The site on Doc toxin (Death on curing protein) from Bacteroidota poses a mixed chemical problem: exposed hydrophobic side chains lie beside glutamates, so a binder must cover a greasy surface without stranding the neighboring charges. The binder here is a nanobody, numbered sequentially along its chain, as is the target. All structures and binding outcomes are computed, and none is measured.

Target sequence: MAIKIFWTDFAKKELKKIFDYYKVKAGYKVSIKLITNIIESTEILIFQLDIGQKEELLLDRIQNFRYLVYKNYKIIYWYNKEKNRIEISDVFDARQNPIKIKRRK

Starting nanobody: EVQLVESGGGLVQPGGSLTLSCAASGSTSGILSMAWYRQAPGKKRELVAGISRSGIPHYADSVKGRFTISRDNAKNSVYLQMNSLRAEDTAVYYCAVILRSYDNEIHWGQGTLVTVSS

Folding the sequences together gives this model.
Amino acid sequence: MAIKIFWTDFAKKELKKIFDYYKVKAGYKVSIKLITNIIESTEILIFQLDIGQKEELLLDRIQNFRYLVYKNYKIIYWYNKEKNRIEISDVFDARQNPIKIKRRK
Amino acid sequence: EVQLVESGGGLVQPGGSLTLSCAASGSTSGILSMAWYRQAPGKKRELVAGISRSGIPHYADSVKGRFTISRDNAKNSVYLQMNSLRAEDTAVYYCAVILRSYDNEIHWGQGTLVTVSS
């Protein structure tokens, strides 16, 4: 099944925060590699939508959010049946307080 | 158009090892992620392992610790090292690739049979 991966504005902003932080801390090459790896790790979802684990802190949401893990990051996604696409909704640094994952509705 | 050629399937005893290979040819510049699927008789085709362009692997729980996926981007090839093989690993194994396109199309190989039997 051919399917598009869509990054929400919120998820894009989170990626930019990660990029900007590591550009200063570790330089451009390290930062761009990290962002590229995060983005490319979502490609597995085209092969299998349900390969990620359910996000238990978001079970009350109608979307049925799941996540992939890359390094310290949870990549939060769901399948939008109406638009027939995978939506990447957040890139969450798992080192922070887990309840902050609820900050995005 | 991309063509996928699988090799390395065969008969192996339980506990044995095999390496599957898949070479892509044709219009390969658009290849994103590559994967191995399998289909046992009477079962649905299932993802075994996938690997991103940058080499990030993902595995089905049933094969974690026993199988290793790798790729060689210069050769447009993907490999599956299968160790500690079990009877339940018996299946036709399919190479699959995502091509960069508007809809991220999946292309499939023809499959290679792996039989794990005493």

In the starting model, binder A35, Y37, L47, I98 and I106 surround target F47. The binder's CDR2 covers the helical stretch from target N37 to I44, CDR1 hydrogen-bonds to target E43, and CDR3 reaches the target's N terminus.

All told, the H58T mutant is predicted to bind about as well as the starting design, which is retained. In CDR2, the histidine rests against target S41 and I44, whereas threonine meets I44 and I51. Trading one neighbor for another appears to bring no net benefit.

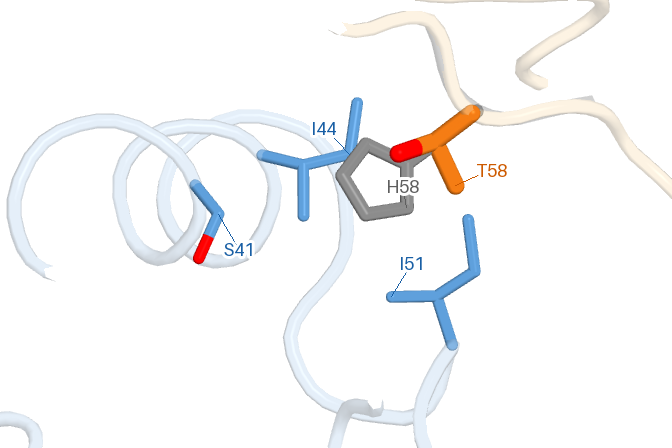
H58T with target S41, I44 and I51; close-ups show the old side chain in gray, the new one in orange and target residues in blue. These views use one predicted model apiece and draw its polar contacts as dashes; the discussion ignores those that don't recur across predictions.

The M34Y/G50E mutant shows a large loss in predicted affinity. Binder M34 in CDR1 only grazes target F47, as G50 in CDR2 does target I44, and the mutant cannot be placed reliably. A glutamate may be costly beside this hydrophobic patch, or tyrosine may disturb the nanobody core, but the effects are not separated.

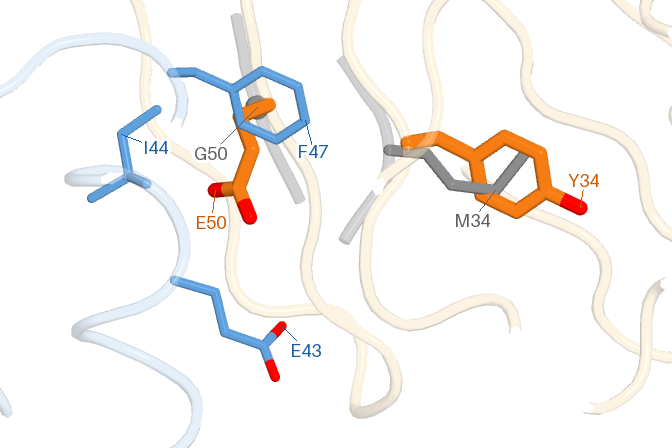
G50E and M34Y with target E43, I44 and F47.

The modeled complex suggests that R53H leaves binding essentially unchanged. The CDR2 arginine lies against target E40, while histidine only brushes E40 and E43. The arginine's contact therefore seems to contribute little, and the starting design stays in place.

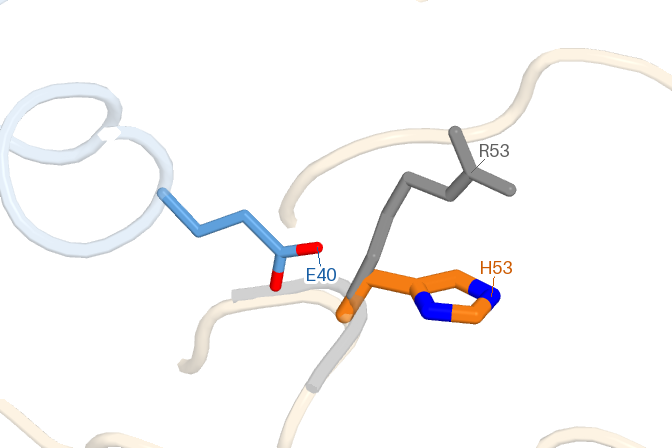
R53H with target E40.

Overall, the S52D mutant is expected to bind more weakly. Serine in CDR2 sits against target E40, but aspartate makes only a glancing contact with E43. The binder shifts, and its A35 and Y37 lose their hold on target F47. Repulsion between the new carboxylate and the target's glutamates is a plausible cause.

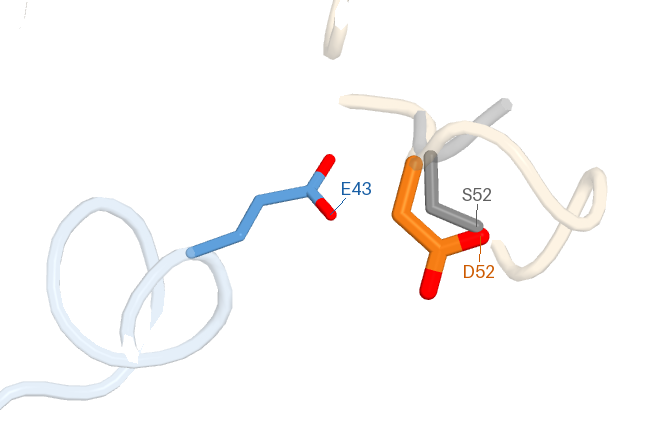
S52D with target E43, the old binder overlaid on the new pose.

Pairing S52G with N104R gives a loss in computed affinity. Beforehand, binder S52 contacts target E40, and N104 in CDR3 contacts target I46. The mutant has no dependable pose, so its contacts cannot show whether the missing serine side chain or the longer, charged arginine is responsible.

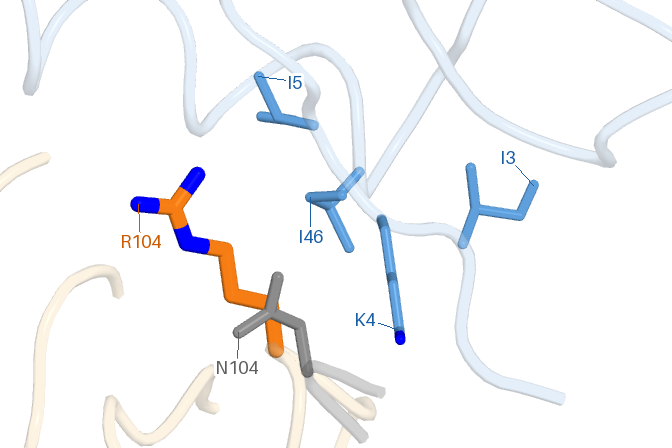
N104R with target I3, K4, I5 and I46.

Modeling suggests that I56V does not appreciably change binding. The CDR2 isoleucine touches target N37, S41 and Y70, and valine keeps S41 and Y70. Elsewhere, binder D103 gains a salt bridge to target K4. The smaller branched side chain seems adequate, but the starting design remains the best design so far.

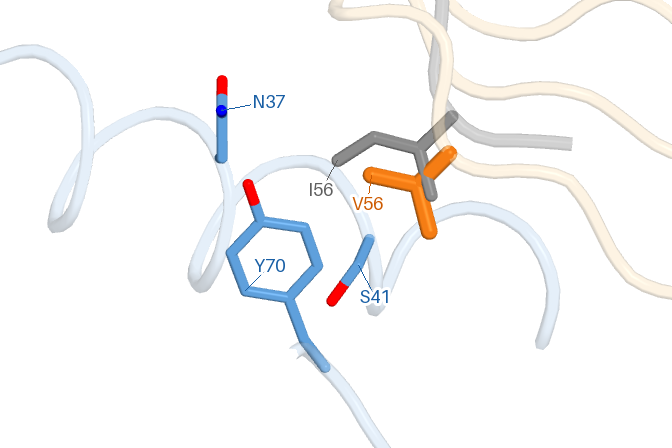
I56V with target N37, S41 and Y70.

Taken together, I56V and H58W are predicted to bind the target more strongly, and both edits are carried forward. Binder V56 contacts target N37 and Y70, while position 58 exchanges target S41 for I51 and keeps I44. Because I56V alone is neutral, tryptophan is the likely source of the gain. Threonine reaches the same isoleucines without benefit, which suggests that the broad indole ring covers them more effectively.

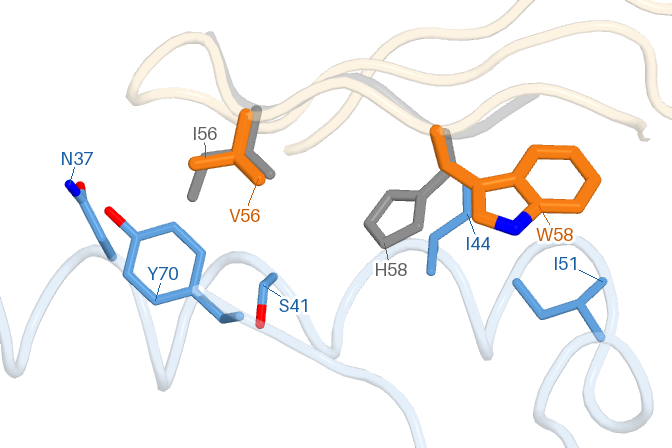
I56V and H58W with target N37, S41, I44, I51 and Y70.

The D103I/I106L mutant shows no clear change in predicted affinity and is not kept. In CDR3, position 103 still touches target A2 but loses its backbone hydrogen bond with I3. Position 106 keeps target F47 and releases I46. Leucine preserves a nonpolar surface beside the aromatic ring, which may explain its tolerance.

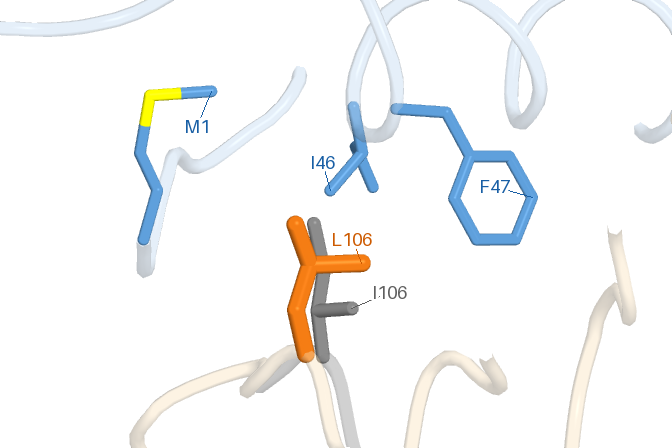
I106L with target M1, I46 and F47.

The modeled complex suggests that G30N with R53K tightens binding relative to the best design so far, and both edits are kept. Position 30 in CDR1 has no stable target contact before or after. Binder R53, which by now forms salt bridges with target E40 and E43, gives way to a lysine that only skims E40. Binder S52 gains a hydrogen bond to target E40 and V56 gains contact with S41, while binder S54 loses its bond to target N37. CDR2 may settle more favorably, but the contacts do not clearly explain the gain or assign it to either edit.

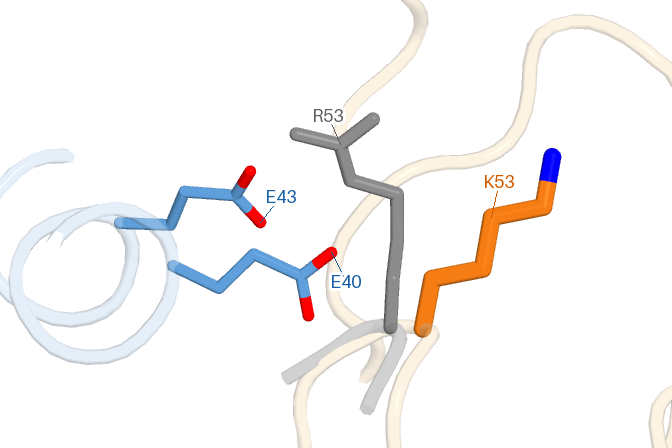
R53K with target E40 and E43.

All told, the S54D/Y102F mutant is predicted to bind far more weakly. Binder S54 in CDR2 hydrogen-bonds to target E40, whereas aspartate finds no lasting partner. The binder adopts a different pose, with CDR3 position 102 exchanging its backbone bond to target K4 for contacts with W7, K12, L15 and I39. Charge repulsion near target E40 would echo S52D, although Y102F may also contribute.

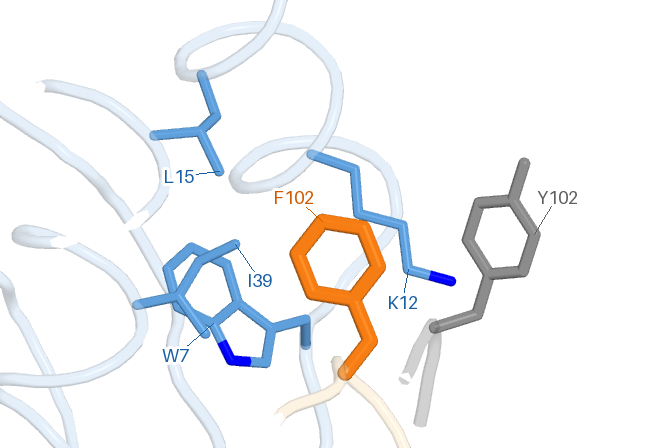
Y102F with target W7, K12, L15 and I39, the old binder overlaid on the new pose.

For W58S with Y102L, the result is a large loss in computed affinity. Serine at binder position 58 retains target I44 but no longer reaches I51, while binder L102 preserves the backbone hydrogen bond to target K4. Removing the indole's hydrophobic cover fits the earlier results at position 58, but a cost from losing the tyrosine cannot be excluded.

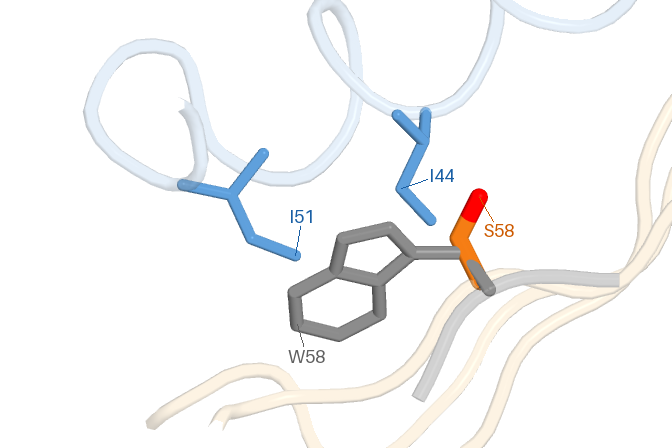
W58S with target I44 and I51.

The model indicates that L32G tightens binding, and this mutant becomes the best design so far. Leucine and glycine at this CDR1 position both make only marginal contact with target E43. The changes appear in CDR2, where the K53 backbone bonds to target E40 and S54 regains its bond to target N37, while the S52 and S54 side chains lose their bonds to E40. The benefit is probably indirect, perhaps because glycine gives the loops room to adjust.

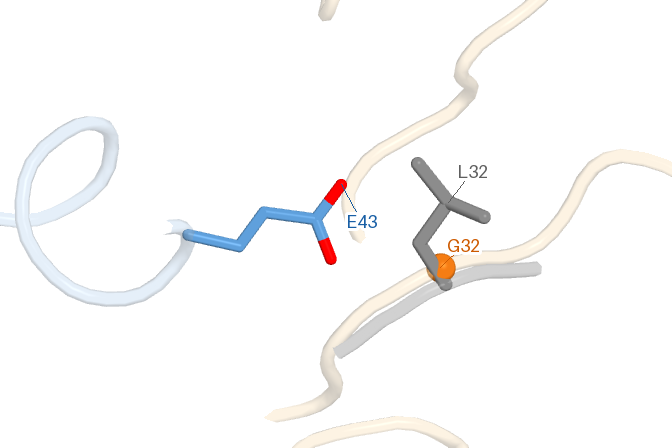
L32G with target E43.

On balance, the D103V mutant is expected to bind no differently, and aspartate is retained. Valine gives up the salt bridge to target K4, keeps A2 and adds I3. Binder Y102 gains a hydrogen bond to target K4, and binder N104 forms a backbone bond with target I3. These neighbors may compensate for the lost charge pair.

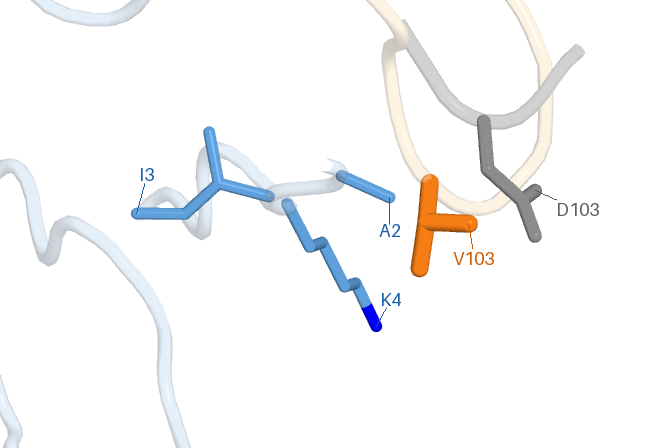
D103V with target A2, I3 and K4.

The D103Q/N104S mutant shows a large drop in predicted affinity. Glutamine still touches target K4 but forms no salt bridge. Binder N104 hydrogen-bonds to the backbone of target I3 and leans on I46, whereas the shorter serine scarcely reaches either. Since position 103 tolerates other replacements, N104S is the stronger suspect, though it is not tested alone.

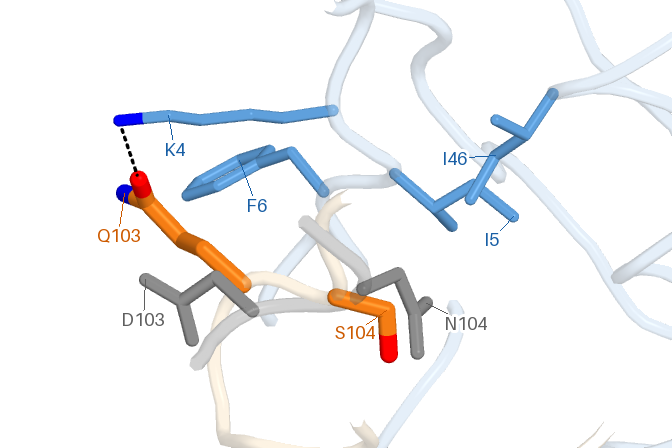
N104S and D103Q with target K4, I5, F6 and I46, the old binder overlaid on the new pose.

The modeled complex suggests that S54Y with I106S loosens binding. Tyrosine lies against target T36 and E40 but lacks the hydrogen bonds that binder S54 makes to N37 and E40. Binder S106 still meets target F47, with a smaller, polar side chain. Either lost hydrogen bonding or poorer cover of the ring could account for the decline.

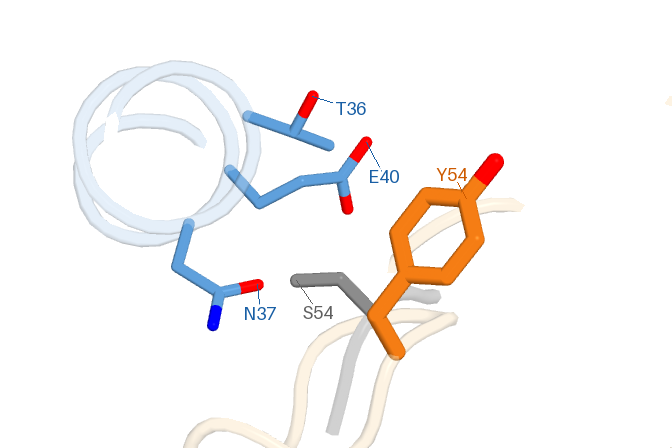
S54Y with target T36, N37 and E40.

Overall, the S33T/N104L mutant is predicted to bind more weakly. Threonine in CDR1 preserves the serine's hydrogen bonds to target E43 and touches F47. Leucine contacts target I5 and I46 but cannot reproduce the asparagine's side-chain bond to the I3 backbone. That loss is a plausible cause, although the edits are not separated.

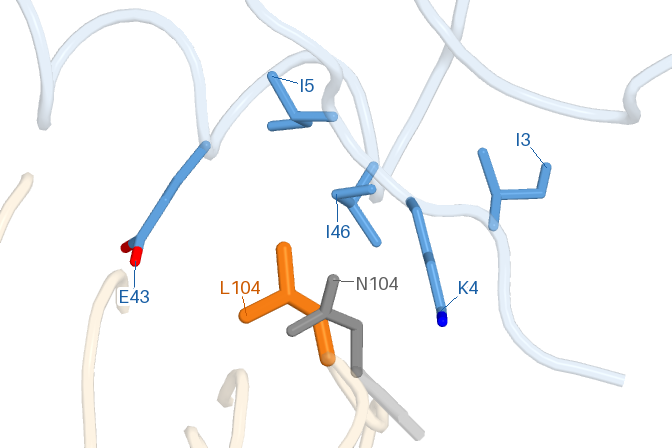
N104L with target I3, K4, I5, E43 and I46.

Combining I98V with R100W brings a large loss in computed affinity. In CDR3, valine keeps target I46 and F47 but loses E43. Binder R100 forms salt bridges with target E40 and E43, whereas tryptophan merely rests against E43. Leaving these glutamates without their positive partner is probably costly, and the shorter valine may add to the penalty.

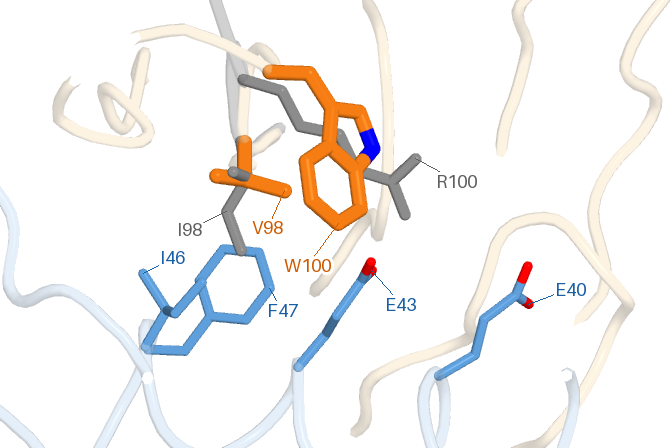
I98V and R100W with target E40, E43, I46 and F47.

The best design overall carries G30N, L32G, R53K, I56V and H58W. It is predicted to bind far more strongly than the starting nanobody, and its interface is modeled with confidence.

Final nanobody: EVQLVESGGGLVQPGGSLTLSCAASGSTSNIGSMAWYRQAPGKKRELVAGISKSGVPWYADSVKGRFTISRDNAKNSVYLQMNSLRAEDTAVYYCAVILRSYDNEIHWGQGTLVTVSS

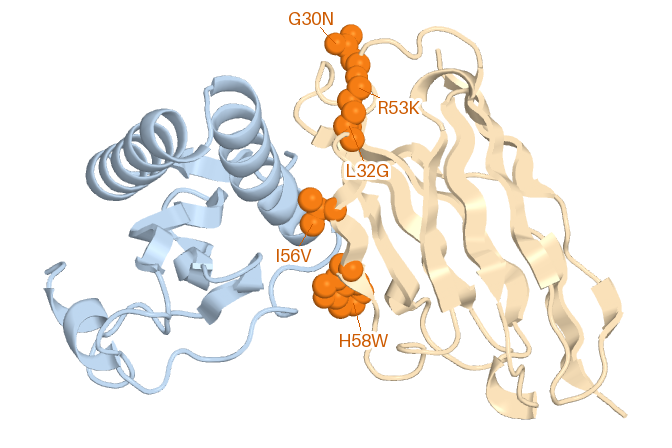
The whole final complex, with the target in pale blue, the binder in pale orange and side chains that differ from the start as orange spheres.

The predictions favor a binder that covers the target's hydrophobic patch broadly. Binder A35, Y37, L47, I98 and I106 supply nonpolar or aromatic surfaces around target F47, with Y37 also bonding to its backbone. A large aromatic at binder position 58, spanning target I44 and I51, is well supported, while either valine or isoleucine serves at position 56.

At target E40 and E43, the favored design offers small hydroxyl side chains at binder positions 33, 52 and 54 and a positive charge at R100. Arginine at binder position 53 is dispensable, and glycine is preferred to leucine at 32. Near the target's N terminus, binder position 103 accepts branched hydrophobic residues, while the predictions favor keeping Y102 and the hydrogen-bonding amide of N104. The evidence for binder positions 54, 100, 102 and 104 comes only from paired edits and is less certain. The models argue against acidic side chains in CDR2 near the target's glutamates, and against giving up the indole at 58, the charge at 100 or the amide at 104.